The target was large ribosomal subunit protein uL22 from Candidatus Roizmanbacteria. Its site consisted of a helical surface, bearing aromatic, aliphatic and charged side chains, and neighbouring loops, one of them rich in proline.

Target sequence: MEVKTYSKNLRISPKKLRFLLPEIKKLSPAEAIVYLFYTPNRSAKIFYKSIKSAITNAKNVLKIDDKMLRFKHLSVEEGHKLKRFRPGGRGTAKPILKRFAHIKIIIEAEEPKKPEILNPKPEIPNKSKIAKSKTKKV

Starting binder, a two-helix minibinder of 70 residues: QRELIFALRRTIRRLMRNRNNAEWYLEMAKKAGEDSEAARYARRMARAISRQIRILEKMLDEISELMRNQ

Folding the sequences together gives this model.
């Protein structure tokens, strides 16, 4: 079974949303939520809300855990455009084009997978310094 | 830019793995009974993993902040 969620009339350019698609497509819905939460731009915030709605819809319909969900389809569609004019200096209006987009999300239940690790060992740090070394040279 | 995206993705994978491990130990604790030695061990492990989760969340915040400043 699949669950479709269609987020319409989002006030953002389709190009900015499409830039995020390759990374989101590599991730499960649960992973995508975390990725978008920590991605610091407006397109990520908009995509986050759309995917969160899609996960909630899928959980309500399929009645399974978010971990058992996967993306079947993700696309960004162009919406309408509005011409606006900014009151300009020098007595002329400058045209402004406001773009809208739609996000189409189809989520399906993933078949249960065997655990990859029979006896998982937690990643417990010997020293908390690992976090500092990862961000120091960026 | 690509380095930060790779670091973000890698750190998220570690976070999700640790969350799953913590849940596994908490489930073991429930199955073992409230006052058993196995339950106490499993809860101790879950607390240690929760500490790692908080470290990974801080790393994600730092990566996000670096991305914001670019």
């Amino acid at each position: 079974m699949e669950v479709k969620t269609y987020s319409k009339n989002l006030r953002i350019s389709p190009k900015k949303l499409r830039f995020l698609l390759p990374e989101i497509k590599k991730l499960s819905p649960a992973e995508a939520i975390v990725y978008l939460f920590y991605t610091p731009n407006r397109s990520a915030k908009i995509f986050y809300k759309s995917i969160k709605s899609a996960i909630t819809n899928a959980k309500n319909v399929l009645k399974i855990d978010d971990k058992m969900l996967r993306f079947k389809h993700l696309s960004v569609e162009e919406g309408h455009k509005l011409k606006r004019f900014r009151p300009g200096g020098r007595g002329t209006a400058k045209p402004i084009l406001k773009r809208f987009a739609h996000i189409k999300i189809i989520i399906e239940a993933e078949e249960p997978k065997k655990p990859e690790i029979l006896n998982p060992k937690p990643e417990i740090p010997n020293k908390s310094k690992i976090a500092k070394s990862k961000t120091k040279k960026v | 830019q690509r380095e930060l995206i790779f670091a973000l993705r890698r750190t998220i994978r570690r976070l999700m793995r640790n969350r799953n491990n913590a849940e596994w130990y908490l489930e073991m604790a429930k199955k073992a009974g409230e006052d058993s030695e196995a339950a106490r061990y499993a809860r101790r492990m879950a607390r240690a993993i929760s500490r790692q989760i908080r470290i990974l969340e801080k790393m994600l915040d730092e990566i996000s902040e670096l991305m914001r400043n670019q």

All structures and outcomes below were computed from a model, and none was verified by measurement.

At the start, the binder's first helix lay against target Glu23, Ala30, Val34 and Tyr35, and its second against target Tyr38 and Pro40. Both also reached the target loop around Pro122 and Glu123. Each variant was made from, and compared with, the best design so far, called the template.

## Variant 1: S64L

The S64L variant was predicted to bind far less tightly than the template. Binder Ser64, in the second helix, had rested on target Tyr38 and hydrogen-bonded to its backbone. Leucine is larger and has no hydroxyl, so a lost bond or crowding may explain why no reliable binding arrangement emerged.

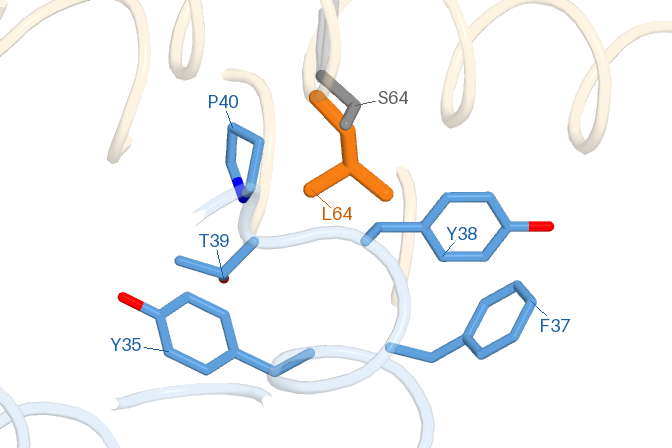
S64L on the template's pose near target Tyr35, Phe37, Tyr38, Thr39 and Pro40, with the old side chain gray, the new one orange and target residues blue. Each close-up shows one of several predicted models, with close polar atoms joined by dashes; some don't hold up in repeat predictions, and the text doesn't count them.

## Variant 2: M45I + E57V

Grafting M45I + E57V onto the template greatly loosened its modelled grip. In the second helix, Met45 had leaned on target Pro122, while Glu57 had grazed target Tyr38. The variant could not be placed with confidence. Both replacements are beta-branched and less suited to a helix, but their effects were not separated.

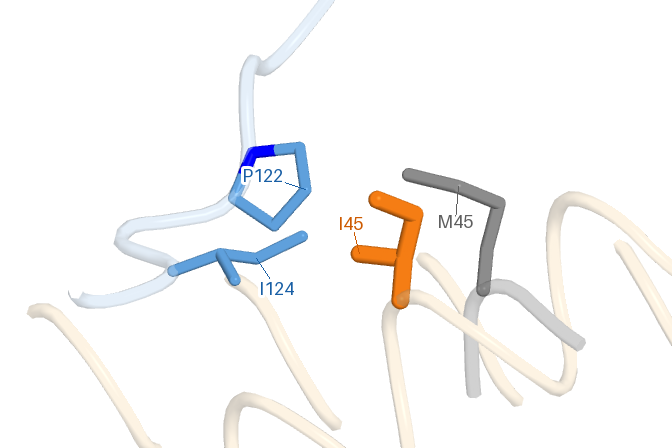
M45I on the template's pose, with target Pro122 and Ile124.

## Variant 3: Q52W

With Q52W introduced, the computed affinity fell sharply. Gln52, midway along the binder's second helix, had lain against target Glu123. No dependable complex was obtained with tryptophan, whose large, rigid indole may have fitted poorly beside this loop.

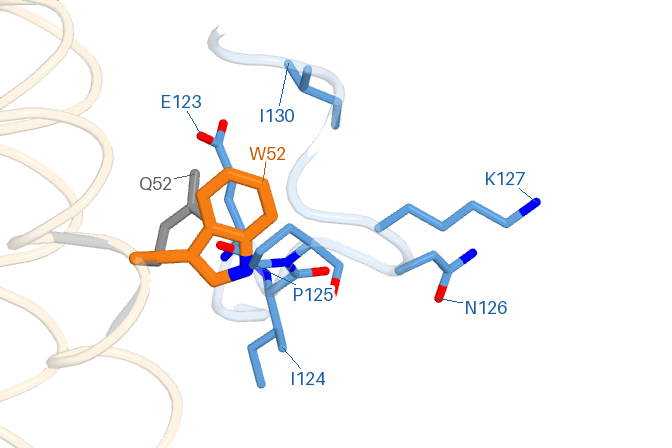
Q52W on the template's pose, with target Glu123 through Lys127 and Ile130.

## Variant 4: T11W

The T11W variant was expected to bind much more weakly than the template. Thr11, in the first helix, had only brushed target Lys134, so there was little contact to lose. The variant's placement became uncertain, perhaps because of the added bulk.

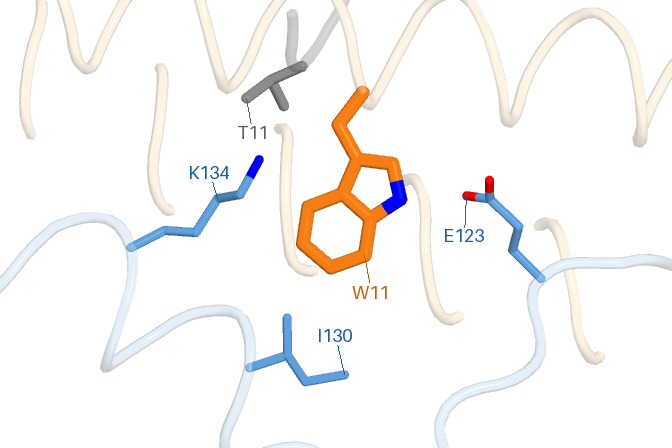
T11W on the template's pose, with target Glu123, Ile130 and Lys134.

## Variant 5: L4E + I63F

Adding L4E + I63F to the template weakened its predicted hold considerably. Binder Leu4 had made no lasting target contact, and Ile63, in the second helix, had scarcely reached target Thr135. These marginal contacts did not explain why the variant lacked a well-defined binding mode.

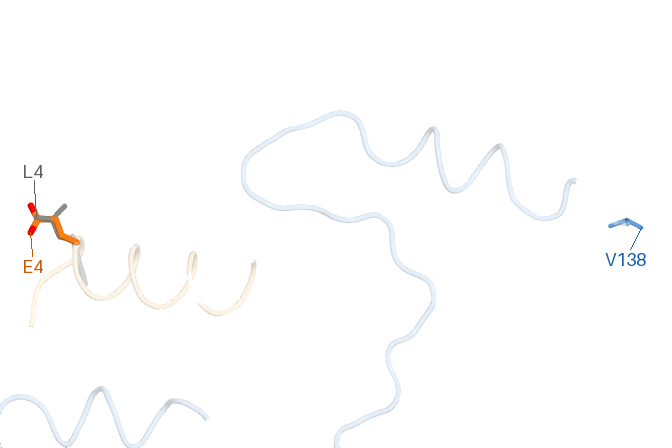
L4E, with target Val138.

## Variant 6: R17N

With R17N introduced, the predicted affinity rose. Arg17, in the first helix, had formed a salt bridge with target Glu123, whereas Asn17 made no persistent contact and the binder shifted position. Losing a salt bridge does not itself explain a gain, though the shorter, neutral side chain may have allowed a better overall fit. This variant became the template.

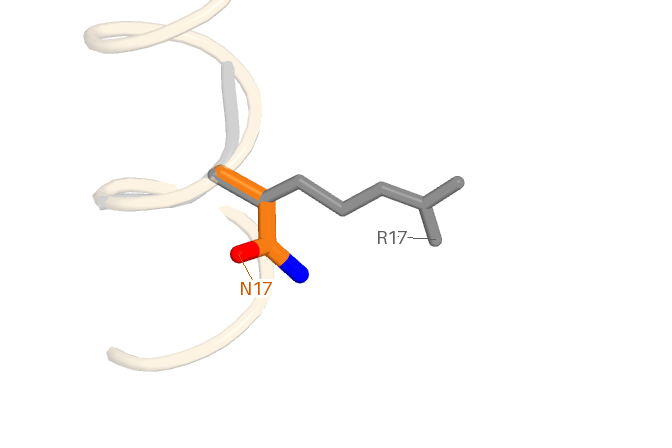
R17N, with the previous binder laid onto the new pose and no target residue near enough to draw.

## Variant 7: L15Q + Y25M

The L15Q + Y25M variant was predicted to bind far less tightly than the template. In the first helix, Leu15 had lightly touched target Val34, and Tyr25 had skimmed target Lys121 and Pro122. No trustworthy arrangement remained. The original side chains may have supported the binder's own fold, since their target contacts were slight.

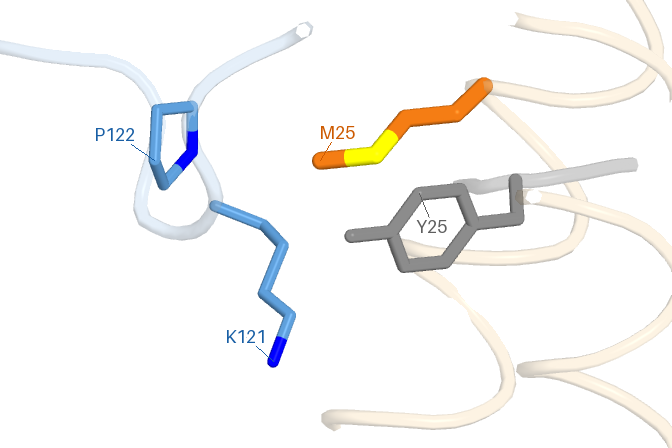
Y25M on the template's pose, with target Lys121 and Pro122.

## Variant 8: Y25D + A38M

Grafting Y25D + A38M onto the template severely loosened its computed grip. Binder Tyr25 again lost its ring beside target Lys121 and Pro122, while Ala38, in the second helix, had no stable target partner. The resulting complex was poorly defined. Both replacements of Tyr25 were consistent with a useful role for its ring, although neither was tested alone.

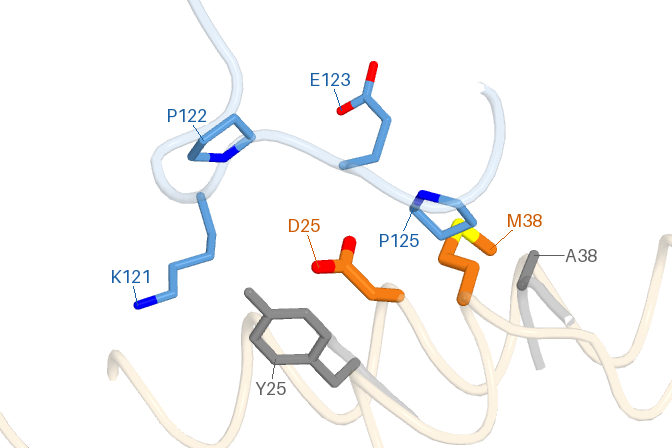
Y25D + A38M on the template's pose, with target Lys121, Pro122, Glu123 and Pro125.

## Variant 9: L60A + S64M

With L60A + S64M introduced, the modelled affinity fell steeply. Binder Leu60 and Ser64, a helical turn apart, had both pressed against target Tyr38, and the variant found no convincing position. Like leucine before it, methionine at position 64 added bulk and removed the hydrogen-bonding hydroxyl. That made it a plausible cause, without excluding a contribution from L60A.

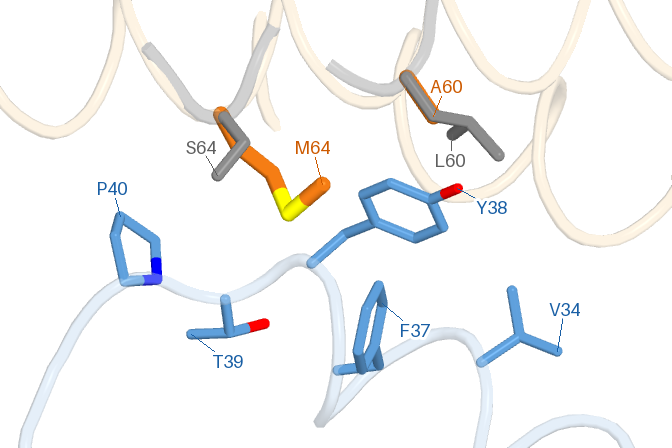
L60A + S64M on the template's pose, with target Val34 and Phe37 through Pro40.

## Variant 10: A42Y

The A42Y variant was expected to bind about as well as the template. Neither alanine nor tyrosine at this second-helix position engaged the target consistently, although the binder moved. The ring was probably tolerated because it lay outside the interface, and the swap was not kept.

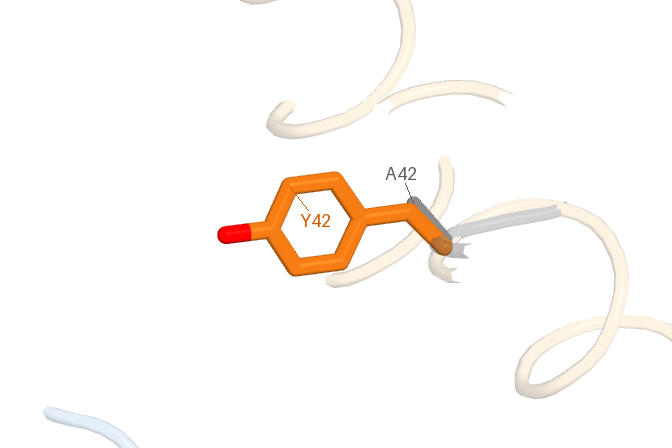
A42Y, with the previous binder laid onto the new pose and no target residue within drawing range.

## Variant 11: A48E + L60A

Grafting A48E + L60A onto the template greatly improved its predicted grip. In the second helix, position 48 had no regular target contact before or after, while Ala60 still met target Tyr38. The binder repositioned, bringing its Ile5, Phe6 and Leu8 against target Phe19, Glu23 and Tyr38, respectively. Binder Ser64 gave up its packing against that tyrosine.

A smaller residue at position 60 may have let the first helix settle closer, though Glu48 could also have contributed. Both swaps were carried forward. The result also strengthened the suspicion that S64M had caused the loss in variant 9.

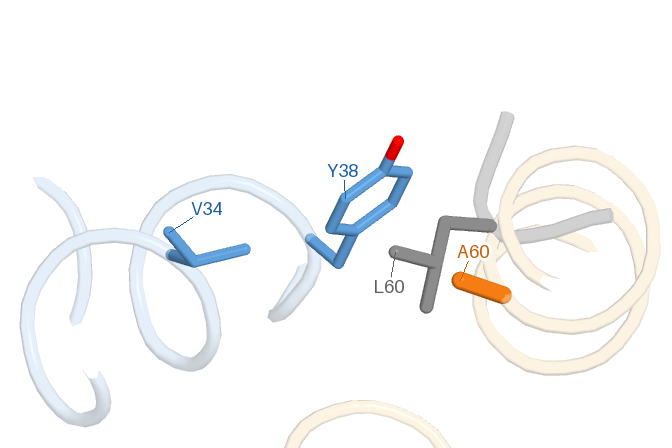
L60A, with target Val34 and Tyr38.

## Variant 12: R19V + K31D

With R19V + K31D introduced, the computed affinity dropped markedly. In the first helix, Arg19 had just reached target Val34, and Lys31 had held no sustained contact. The variant could not be reliably positioned. Those contacts offered little explanation, but the swaps made the binder more negative and may have destabilized the helix.

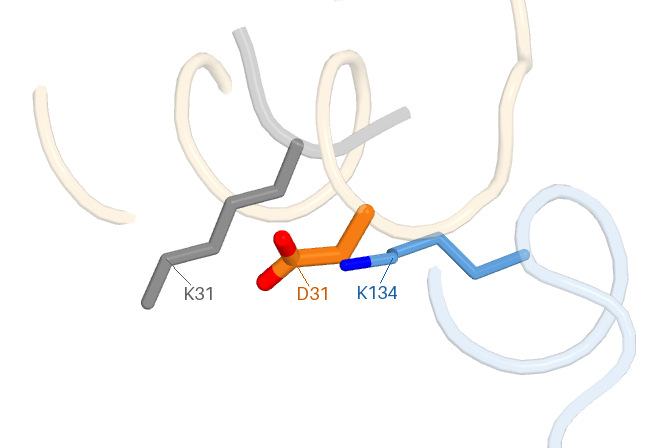
K31D on the template's pose, with target Lys134.

## Variant 13: I12W + W24I

The I12W + W24I variant was predicted to bind much less tightly than the template. Binder Ile12 had nestled among target Val34, Tyr35 and Tyr38, and Trp24, further along the same helix, had rested on target Ile124. No clear binding mode survived. Tryptophan may have overfilled the first patch, isoleucine may have covered too little of the second, or both.

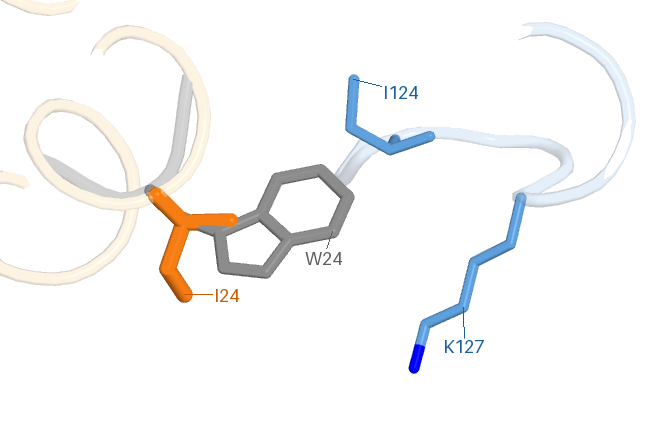
W24I on the template's pose, with target Ile124 and Lys127.

## Variant 14: F6I + N17R

Adding F6I + N17R to the template tightened its modelled hold. In the first helix, Ile6 lay against target Glu23 as phenylalanine had, and the restored Arg17 did not recover its salt bridge. As the binder shifted, its Arg2 met target Phe19, and its Ile5 gained contact with target Leu20 and a backbone hydrogen bond to target Tyr35. Binder Met16 left target Ala30.

Closer engagement at the start of the helix may account for the gain, which could not be assigned to either swap. This variant became the template, suggesting that the earlier advantage of Asn17 depended on its context.

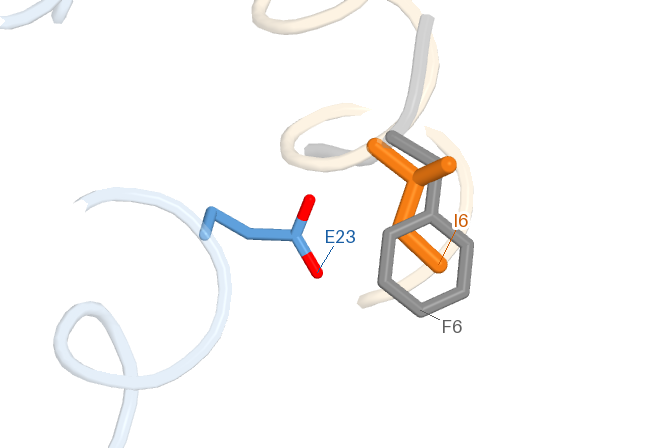
F6I beside target Glu23, with the previous binder laid onto the new pose.

## Variant 15: I6F + N21E

With I6F + N21E introduced, the predicted affinity held roughly steady. Binder position 6 stayed against target Glu23, while position 21 traded a glancing contact with target Pro120 for similarly faint ones with Ile117 and Leu118. A shift returned binder Met16 to target Ala30, but cost the packing of binder Ile5 on target Leu20 and binder Arg14 on target Glu123. These changes may have offset one another, and the template was retained.

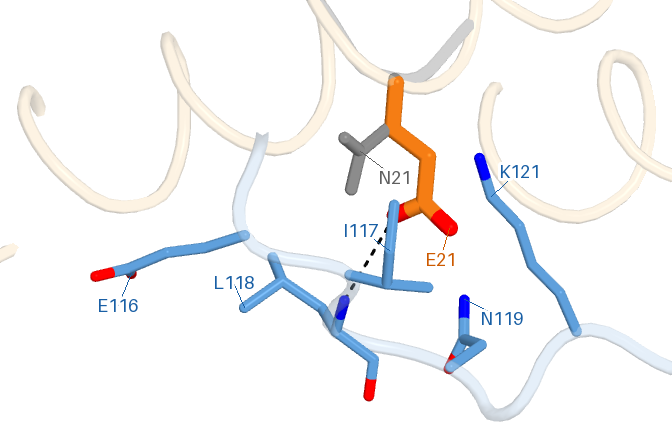
N21E near target Glu116 through Asn119 and Lys121, with the previous binder laid onto the new pose.

## Variant 16: Q52H

The Q52H variant was expected to bind about as tightly as the template. Binder Gln52 no longer had a consistent target partner, and histidine added a contact with target Ile124 without evident benefit. Its ring may have been easier to accommodate than tryptophan's, although the templates differed. The swap was not adopted.

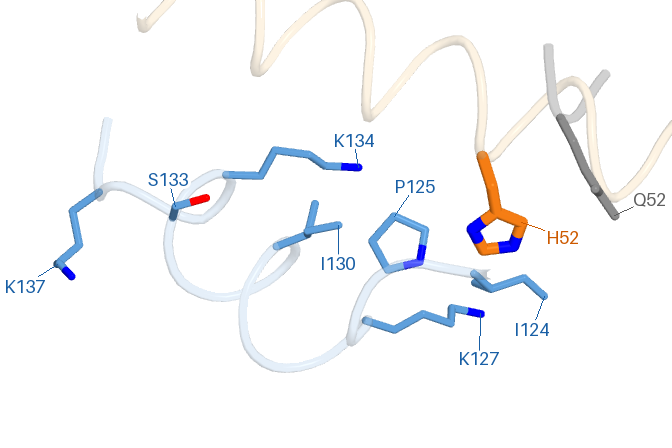
Q52H, with target residues including Ile124, Pro125, Lys127 and Ile130.

## Variant 17: I55M + A60M

Grafting I55M + A60M onto the template greatly loosened its computed grip. In the second helix, Met55 gained a faint contact with target Ile130, and Met60 remained against target Tyr38. The binder moved, its Ile12 exchanging target Tyr38 for Glu31 and its Arg14 losing its packing against target Glu123. The longer side chain at position 60 may have pushed the first helix away from the tyrosine, though this swap was not isolated.

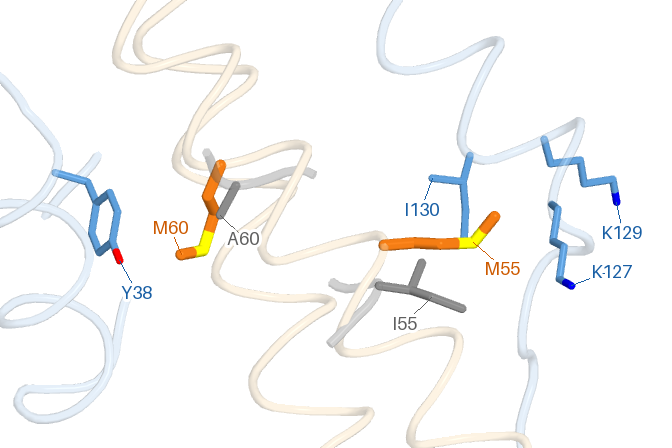
I55M + A60M, with target Tyr38, Lys127, Lys129 and Ile130.

## Variant 18: R14S + N20Y

With R14S + N20Y introduced, the modelled affinity was essentially unchanged. In the first helix, Ser14 lost the packing and hydrogen bond that arginine had made with target Glu123 and its backbone. The binder shifted, and its Tyr20 leaned on target Lys67, which asparagine had only grazed. Either the changes balanced or neither mattered much, and the template stood.

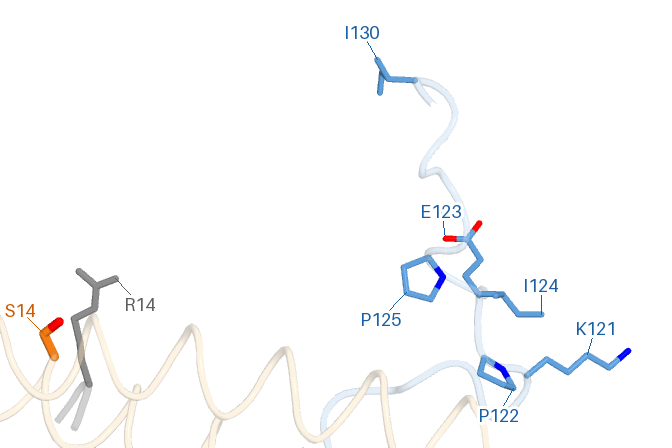
R14S, with target Lys121 through Pro125 and Ile130.

## The resulting design

Variant 14 was the best overall, with a confidently modelled interface and far stronger predicted binding than the start. Because position 17 had returned to arginine, its net swaps were F6I + A48E + L60A.

Final sequence: QRELIIALRRTIRRLMRNRNNAEWYLEMAKKAGEDSEAARYARRMAREISRQIRILEKMADEISELMRNQ

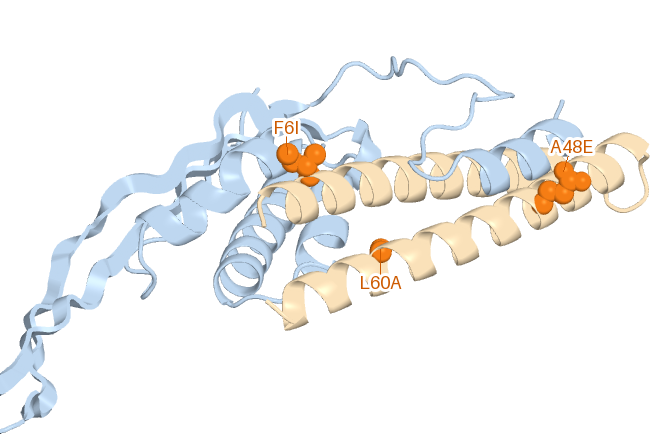
The whole final complex, with the target pale blue, the binder pale orange and side chains that differ from the start as orange spheres.

The predictions favored an aliphatic face on the binder's first helix, with Ile5, Leu8, Ile12 and Met16 covering the target surface formed by Phe19, Leu20, Val34, Tyr35 and Tyr38. Salt bridges flanked this face, from binder Arg9 to target Glu23 and from binder Glu23 to target Lys67. Isoleucine and phenylalanine both appeared acceptable at binder position 6.

On the second helix, the predictions favored small residues opposite target Tyr38: alanine at position 60 and a hydrogen-bonding serine at 64, followed by Met67 and Arg68 against target Pro40. They argued against tryptophan at binder positions 11 and 52 and leucine at 64. Less directly, paired swaps cautioned against enlarging binder Ile12 or Ala60, or removing the rings of Trp24 and Tyr25. Individual polar contacts with target Glu123 appeared dispensable, whereas a close, uncrowded fit around target Tyr35 and Tyr38 accompanied the strongest predicted binding.